Engineer: What is the target?

Analyst: An alphaproteobacterial protein with an Activator of Hsp90 ATPase homologue 1/2-like C-terminal domain. The site spans strands and nearby loops, mixing charged and hydrophobic side chains.

Engineer: The target sequence is: MSKPEFVYVIYIGAPKQKIWTAITTGEHTKTFWKRYVKSDWKVGSRVEFMYPDDQAKLSHDGEVLEIDPPNRLVMTFDLKPEGIDEAPSRVTYELEEHELGTKFTVIHEGFPPDSKVLPGISNGWPRILSSMKSYIESGKLG

The starting nanobody, our first reference, is: QVQLVETGGGLVQPGGSLRLSCTASGFTDSNSVRTWYRQAPGKQRELVAVILDKKGRTNYTDSVRGRFTISRDNTKNMVYLQMNSLKPEDTAVYYCNVVRFNSWGQGTQVTVSS

This is the structural model for those sequences.
């Protein structure tokens, strides 16, 4: 049985809505992620992640499969804009209030056994999420 | 190799109903994300409905919410789209897909005409 996936959990000292706003707003993601996110944020909407210095150039994109603000987002993840020819994977964000702060879970799954994408996102998510936590907790939501 | 076959399309009057079926072969993952898309003439293919897991969690685009129902039968590896209260703007070729596979069938034509 092969089930390549990535699961990462962090706790952020902020309400769910603040984290939701940060991760769904391009001006915020431009700062902590260095990628400008753009989407209408409805089931079926395209989600685009663009390089901040050239918002016409995509880093990756996807499609919203489920959205329940500020609790849950499921979207596809496609690195074809970076020239990687692999079928889209799936990203899930889950936010849950907890005594230690908001529990933020990223599940990234739907990879083939020899995925070209999985190694990169496995290194990337911890850096992005650590940056996001610092950004939100420092009060730099701008 | 994954193969998808859509059936159940046809010509129907506004307000009518159709049930589309998607037969899949070449994979057995009952927890796969299954989708229906449609493509109207001169338009891009758009998502219609999704079923996210074997427990049946579903989502719909706003244009079809409340009128369409996606479901799955894992014992037959089938997915269905029940379409009620059909409107002329629902006219399109309908495709099923499995998110983690880059595989598309020929589609099935749905035509809603007054």
């Amino acid at each position: 049985m092969s089930k390549p996936e990535f699961v990462y959990v962090i706790y952020i000292g902020a309400p769910k809505q603040k984290i939701w706003t940060a991760i769904t707003t391009g001006e915020h993601t431009k700062t902590f992620w260095k990628r400008y996110v753009k989407s209408d944020w409805k089931v079926g909407s395209r989600v685009e992640f663009m390089y901040p210095d050239d918002q016409a150039k995509l880093s990756h994109d996807g499609e919203v499969l489920e959205i329940d603000p500020p609790n849950r987002l499921v979207m596809t993840f496609d690195l074809k804009p970076e020239g990687i020819d692999e079928a889209p994977s799936r990203v899930t964000y889950e936010l849950e209030e907890h005594e230690l702060g908001t529990k933020f879970t990223v599940i990234h799954e739907g990879f083939p056994p020899d995925s070209k994408v999985l190694p990169g996102i496995s290194n990337g998510w911890p850096r992005i999420l650590s940056s996001m936590k610092s950004y939100i907790e420092s009060g730099k939501l701008g | 190799q994954v193969q998808l076959v859509e059936t159940g399309g046809g010509l129907v009057q506004p307000g009518g109903s159709l049930r589309l079926s998607c037969t899949a072969s070449g994979f057995t993952d009952s927890n796969s994300v299954r989708t229906w898309y449609r493509q109207a003439p001169g338009k891009q293919r758009e998502l219609v409905a999704v079923i996210l897991d074997k427990k049946g969690r579903t989502n719909y685009t706003d244009s079809v919410r409340g009128r369409f129902t996606i479901s799955r039968d894992n014992t037959k590896n089938m997915v269905y789209l029940q379409m009620n209260s059909l409107k002329p703007e629902d006219t399109a070729v309908y495709y099923c897909n499995v998110v983690r596979f880059n595989s598309w069938g020929q589609g099935t034509q749905v035509t809603v005409s007054s």

How do they meet?

Analyst: Numbering runs sequentially along each chain, not by an antibody scheme. The binder's framework residues Y37 and L47 rest on target E63, CDR2 lies over target L65 and E66, and CDR1 and CDR3 reach target R90 and A87, respectively. All structures and outcomes here are computed, with no experiment behind them.

Engineer: What about L52N+R57E? In CDR2, L52 packs against target L65 and E66, while R57 forms a salt bridge with E66.

Analyst: It ranks far lower, with no reliable pose. Losing a hydrophobic contact while placing an acid beside E66 could explain that.

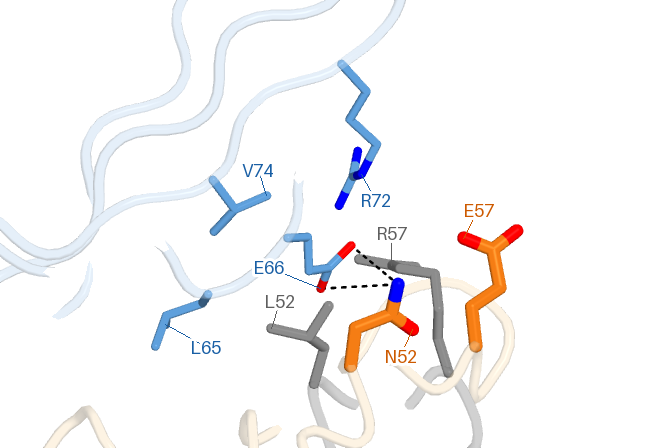
L52N+R57E near target L65 and E66, with old side chains gray, new ones orange and target residues blue. Only one of the repeated predictions is pictured each time, with dashes for its possible hydrogen bonds; some don't hold up in repeat predictions, and the text doesn't count them.

Engineer: And L52Y+R57N, replacing those same contacts?

Analyst: This also falls far below the reference, without a dependable pose. Tyrosine may fit poorly, but the edits cannot be separated.

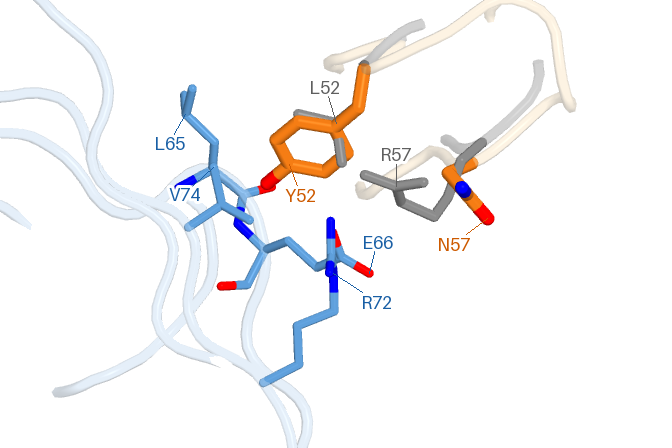
L52Y+R57N overlaid on the reference pose, near target L65 and E66.

Engineer: V50I+R57H? V50, also in CDR2, only grazes target L65.

Analyst: The variant scores far below the reference, and its placement is uncertain. Isoleucine adds bulk and histidine is mostly uncharged, though neither is clearly responsible.

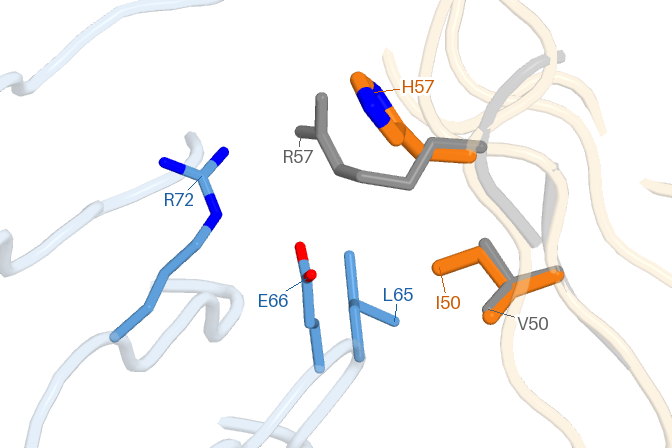
V50I+R57H overlaid on the reference pose, near target L65 and E66.

Engineer: V33L+L52R? V33 in CDR1 leans on target R90, and L52 on target L65 and E66.

Analyst: It is expected to reduce affinity greatly, and no clear pose emerges. Arginine may be unwelcome on that partly hydrophobic patch.

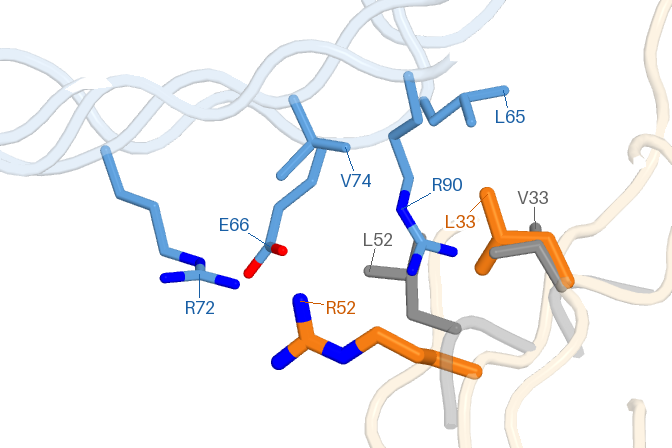
V33L+L52R overlaid on the reference pose, near target L65, E66 and R90.

Engineer: R57E+R100Y? R57 pairs with target E66, and R100 in CDR3 brushes target A87, P88 and G110.

Analyst: It ranks about level, so the reference stays. E57 faces the like charge of target E66, but Y100 hydrogen-bonds to target R90 and packs on G110, while binder D53 gains a salt bridge to R90. These gains may compensate; evidently the bridge at 57 is not indispensable.

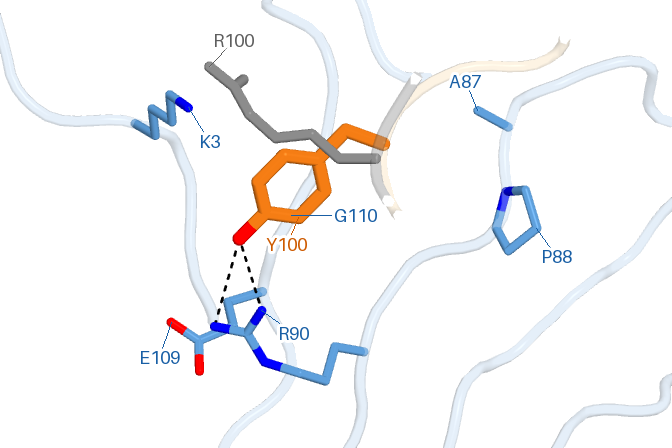
R100Y near target R90 and G110.

Engineer: R57K+F101V? R57 bridges to target E66 but sits near target R72, and F101 in CDR3 has no stable contact.

Analyst: This ranks higher and becomes the reference. K57 keeps the bridge and adds packing on E66, though R72 remains close. V101 skims target A87, and binder N102 hydrogen-bonds to target K80. Lysine may fit more snugly, but either edit could be responsible.

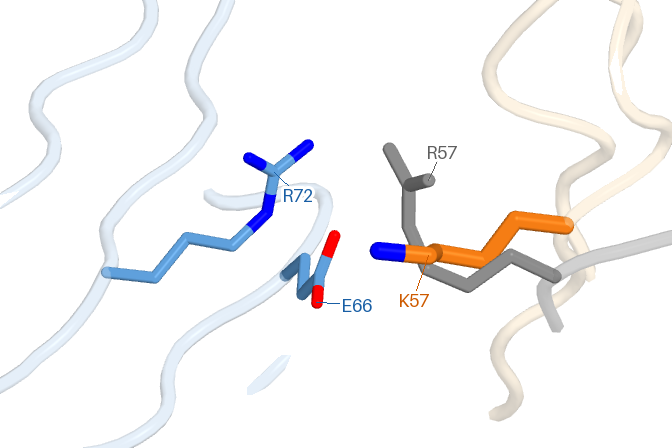
R57K near target E66 and R72.

Engineer: L52M+R100T? L52 now touches target L65 and E66 and makes a backbone hydrogen bond to R90. R100 rests on target G110.

Analyst: The pair is expected to enhance affinity, and both edits carry forward. M52 reaches target V74, and T100 keeps G110. Binder D53 bridges to target R90, and binder V99 moves from target T76 to L65. Flexible methionine plausibly suits the hydrophobic patch, while removing arginine may ease repulsion near R90.

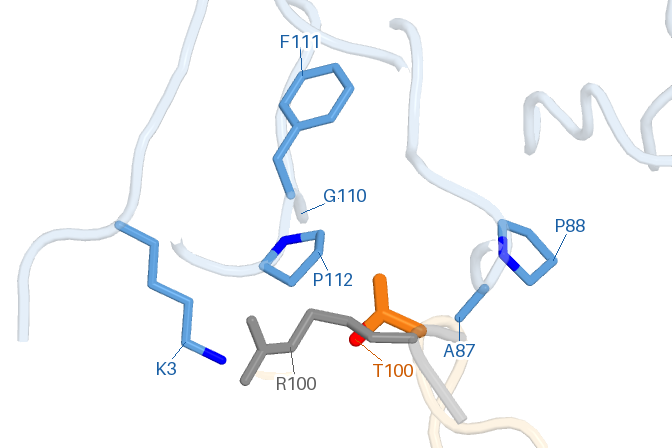
R100T near target P88 and G110.

Engineer: S32A+M52F? S32 in CDR1 has no lasting contact, and M52 sits on target V74.

Analyst: It scores below the reference. A32 stays unengaged. F52 touches target L65, E66 and V74, but binder V50 loses L65 and binder N59 loses E66. The rigid ring may displace its neighbors.

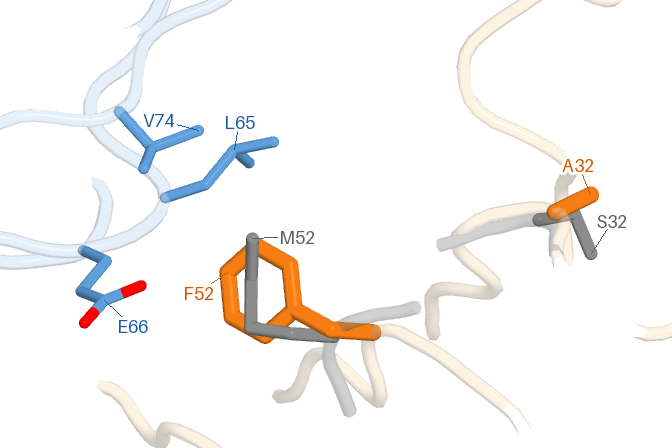
S32A+M52F near target L65, E66 and V74.

Engineer: M52F+K54R, where CDR2's K54 has no steady partner?

Analyst: That ranks lower as well. R54 finds no partner, F52 makes the same contacts, and binder V50 again leaves target L65. The repetition points toward phenylalanine as the cause.

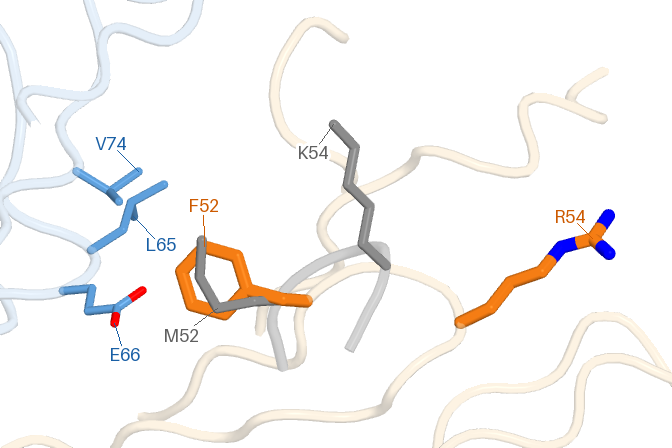
M52F+K54R near target L65, E66 and V74.

Engineer: V99T+T100L? These CDR3 residues pack against target L65 and G110, respectively.

Analyst: The combination is predicted to be harmful. L100 retains G110, but T99 leaves L65 and only brushes target A87, P88 and R90. Polar threonine is probably a poorer partner for leucine.

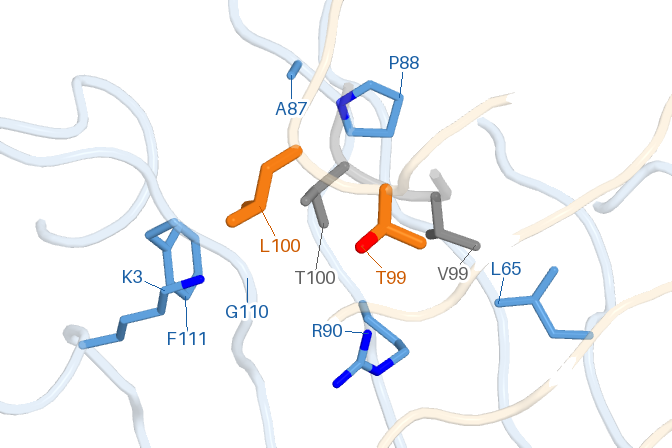
V99T+T100L near target L65, R90 and G110.

Engineer: N59W+V99W? N59 in CDR2 touches target V43 and E66 and hydrogen-bonds to the backbone of L65, the residue V99 packs against.

Analyst: It ranks far lower, with no trustworthy pose. Two tryptophans probably crowd the space around L65.

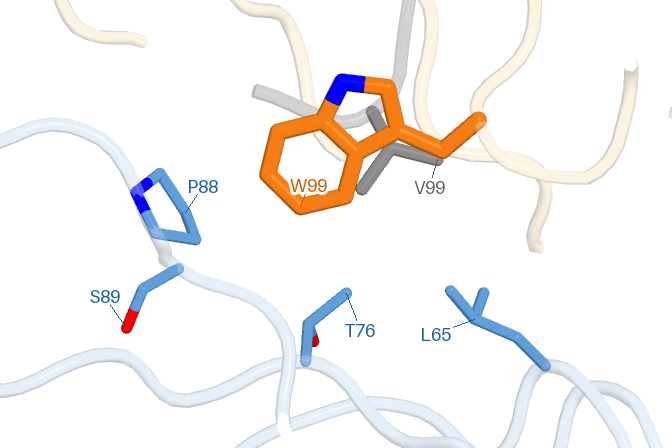
V99W near target L65 and T76.

Engineer: D29Q+N59I? D29 in CDR1 forms a salt bridge with target K3, and N59 holds target L65's backbone.

Analyst: Predicted affinity drops sharply, and the pose is unresolved. Glutamine lacks the charge and isoleucine the hydrogen-bonding side chain, so either loss could matter.

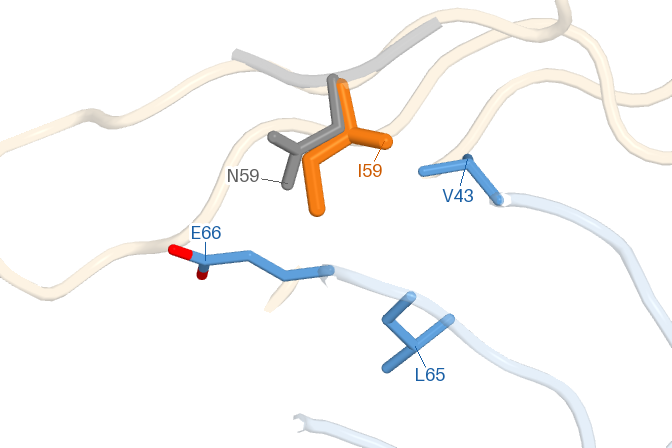
N59I overlaid on the reference pose, near target V43, L65 and E66.

Engineer: V33Q+T100W? V33 contacts target R90, and T100 target G110.

Analyst: This scores below the reference. Q33 hydrogen-bonds to R90, and W100 spreads over target R90, E109 and G110. However, binder V50 and V99 lose target L65, and binder M52 loses V74. The new contacts seem to cost the hydrophobic center.

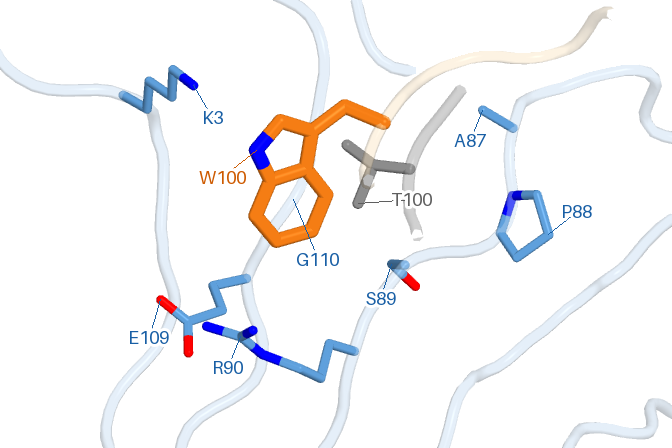
T100W near target R90, E109 and G110.

Engineer: V50T+N102D? V50 packs on target L65, while N102 in CDR3 lightly touches target K80, A87 and P88.

Analyst: It is predicted to be harmless but no better, so the reference stands. Valine-sized T50 keeps L65 and hydrogen-bonds to its backbone. D102 bridges to K80 and packs on A87. The contacts do not explain the lack of gain.

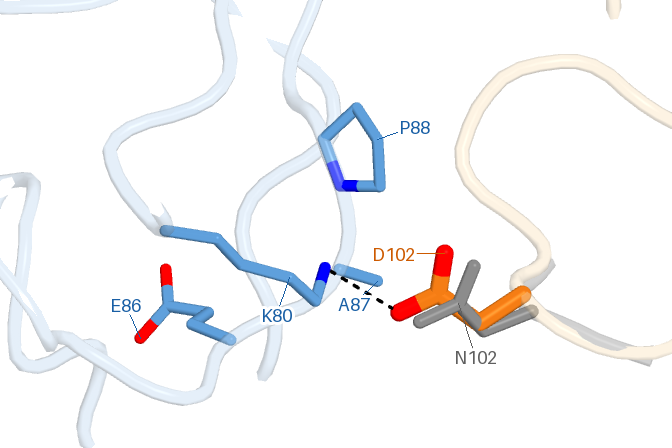
N102D near target K80 and A87.

Engineer: V50W+V99L, replacing two valines that touch target L65?

Analyst: The variant ranks far lower and cannot be placed reliably. Both side chains grow, which suggests limited room.

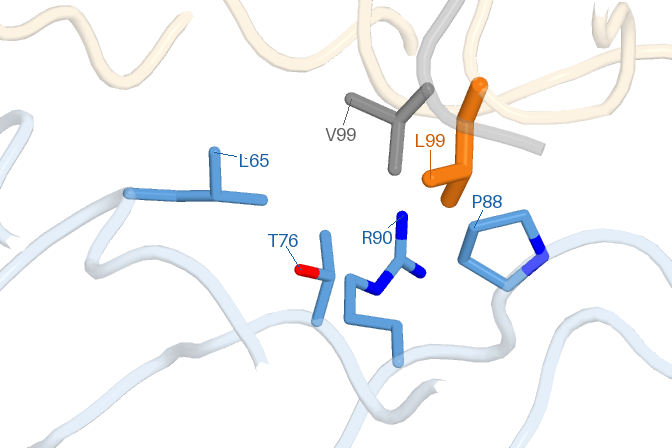
V99L overlaid on the reference pose, near target L65 and T76.

Engineer: D29G+N59D? D29 pairs with target K3, and N59 meets target V43, L65 and E66.

Analyst: It scores far below the reference. G29 loses the bridge, and D59 keeps only V43. Aspartate cannot normally donate a hydrogen bond as asparagine does, and E66 may repel it.

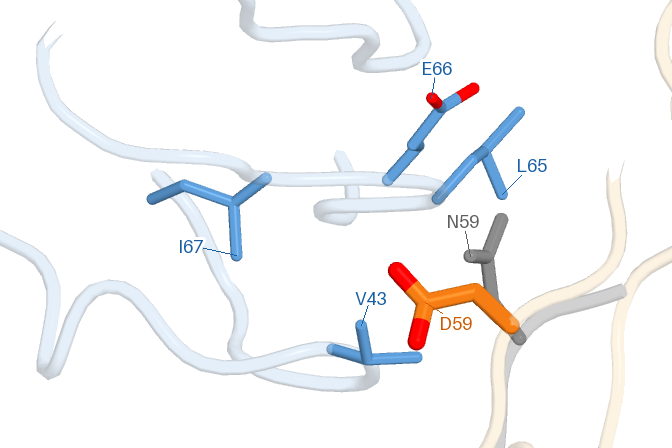
N59D near target V43, L65 and E66.

Engineer: V50F+N59R? Both old residues contact target L65.

Analyst: A large loss of affinity is expected, with no credible pose. Arginine might complement target E66, but the added bulk probably prevents a close fit.

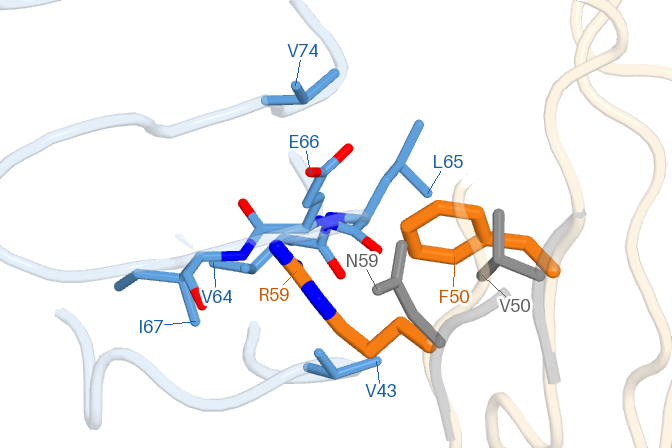
V50F+N59R overlaid on the reference pose, near target V43, L65 and E66.

Engineer: And V50N+N59L, at the same two contacts?

Analyst: It ranks far lower, without a settled pose. The swap likely puts a polar amide against target L65's side chain and leaves its backbone without a partner.

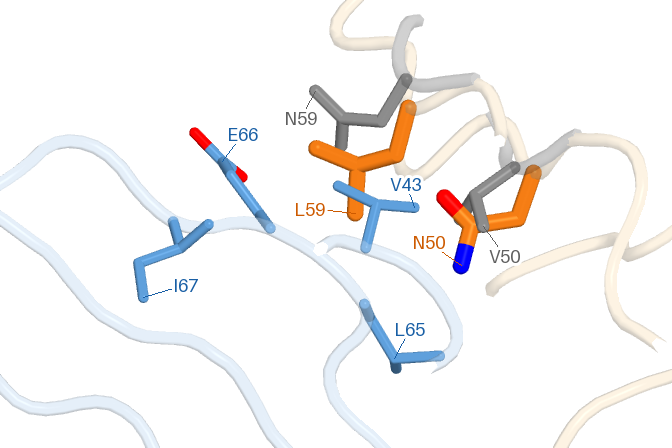
V50N+N59L overlaid on the reference pose, near target V43, L65 and E66.

Engineer: Which design is best overall?

Analyst: The one carrying L52M+R57K+R100T+F101V, which ranks far above the start and has a confidently predicted interface: QVQLVETGGGLVQPGGSLRLSCTASGFTDSNSVRTWYRQAPGKQRELVAVIMDKKGKTNYTDSVRGRFTISRDNTKNMVYLQMNSLKPEDTAVYYCNVVTVNSWGQGTQVTVSS

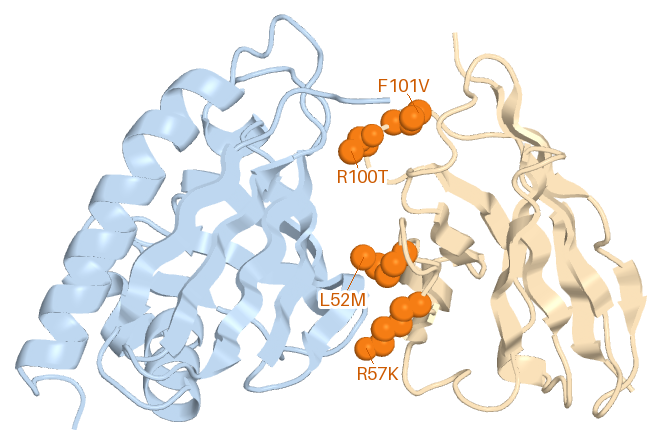
The final complex, with the target pale blue, the binder pale orange and side chains that differ from the start as orange spheres.

Engineer: What does this target want from a binder?

Analyst: The predictions favor compact side chains around target L65: valine at binder positions 50 and 99, with threonine tolerated at 50, and flexible methionine at 52 reaching target V74. They also favor binder N59, whose amide holds L65's backbone, and small T100 against target G110.

Around that center, binder D29, D53, K57 and D62 pair with target K3, R90, E66 and K42, respectively. Binder V33 rests on target R90, and binder Y37 and L47 cover target E63.

The predictions discourage aromatic rings at binder 50, 52 and 99, replacing N59 or D29, and extra contacts that cost the packing on target L65. Since edits always come in pairs, each single-position preference remains an inference.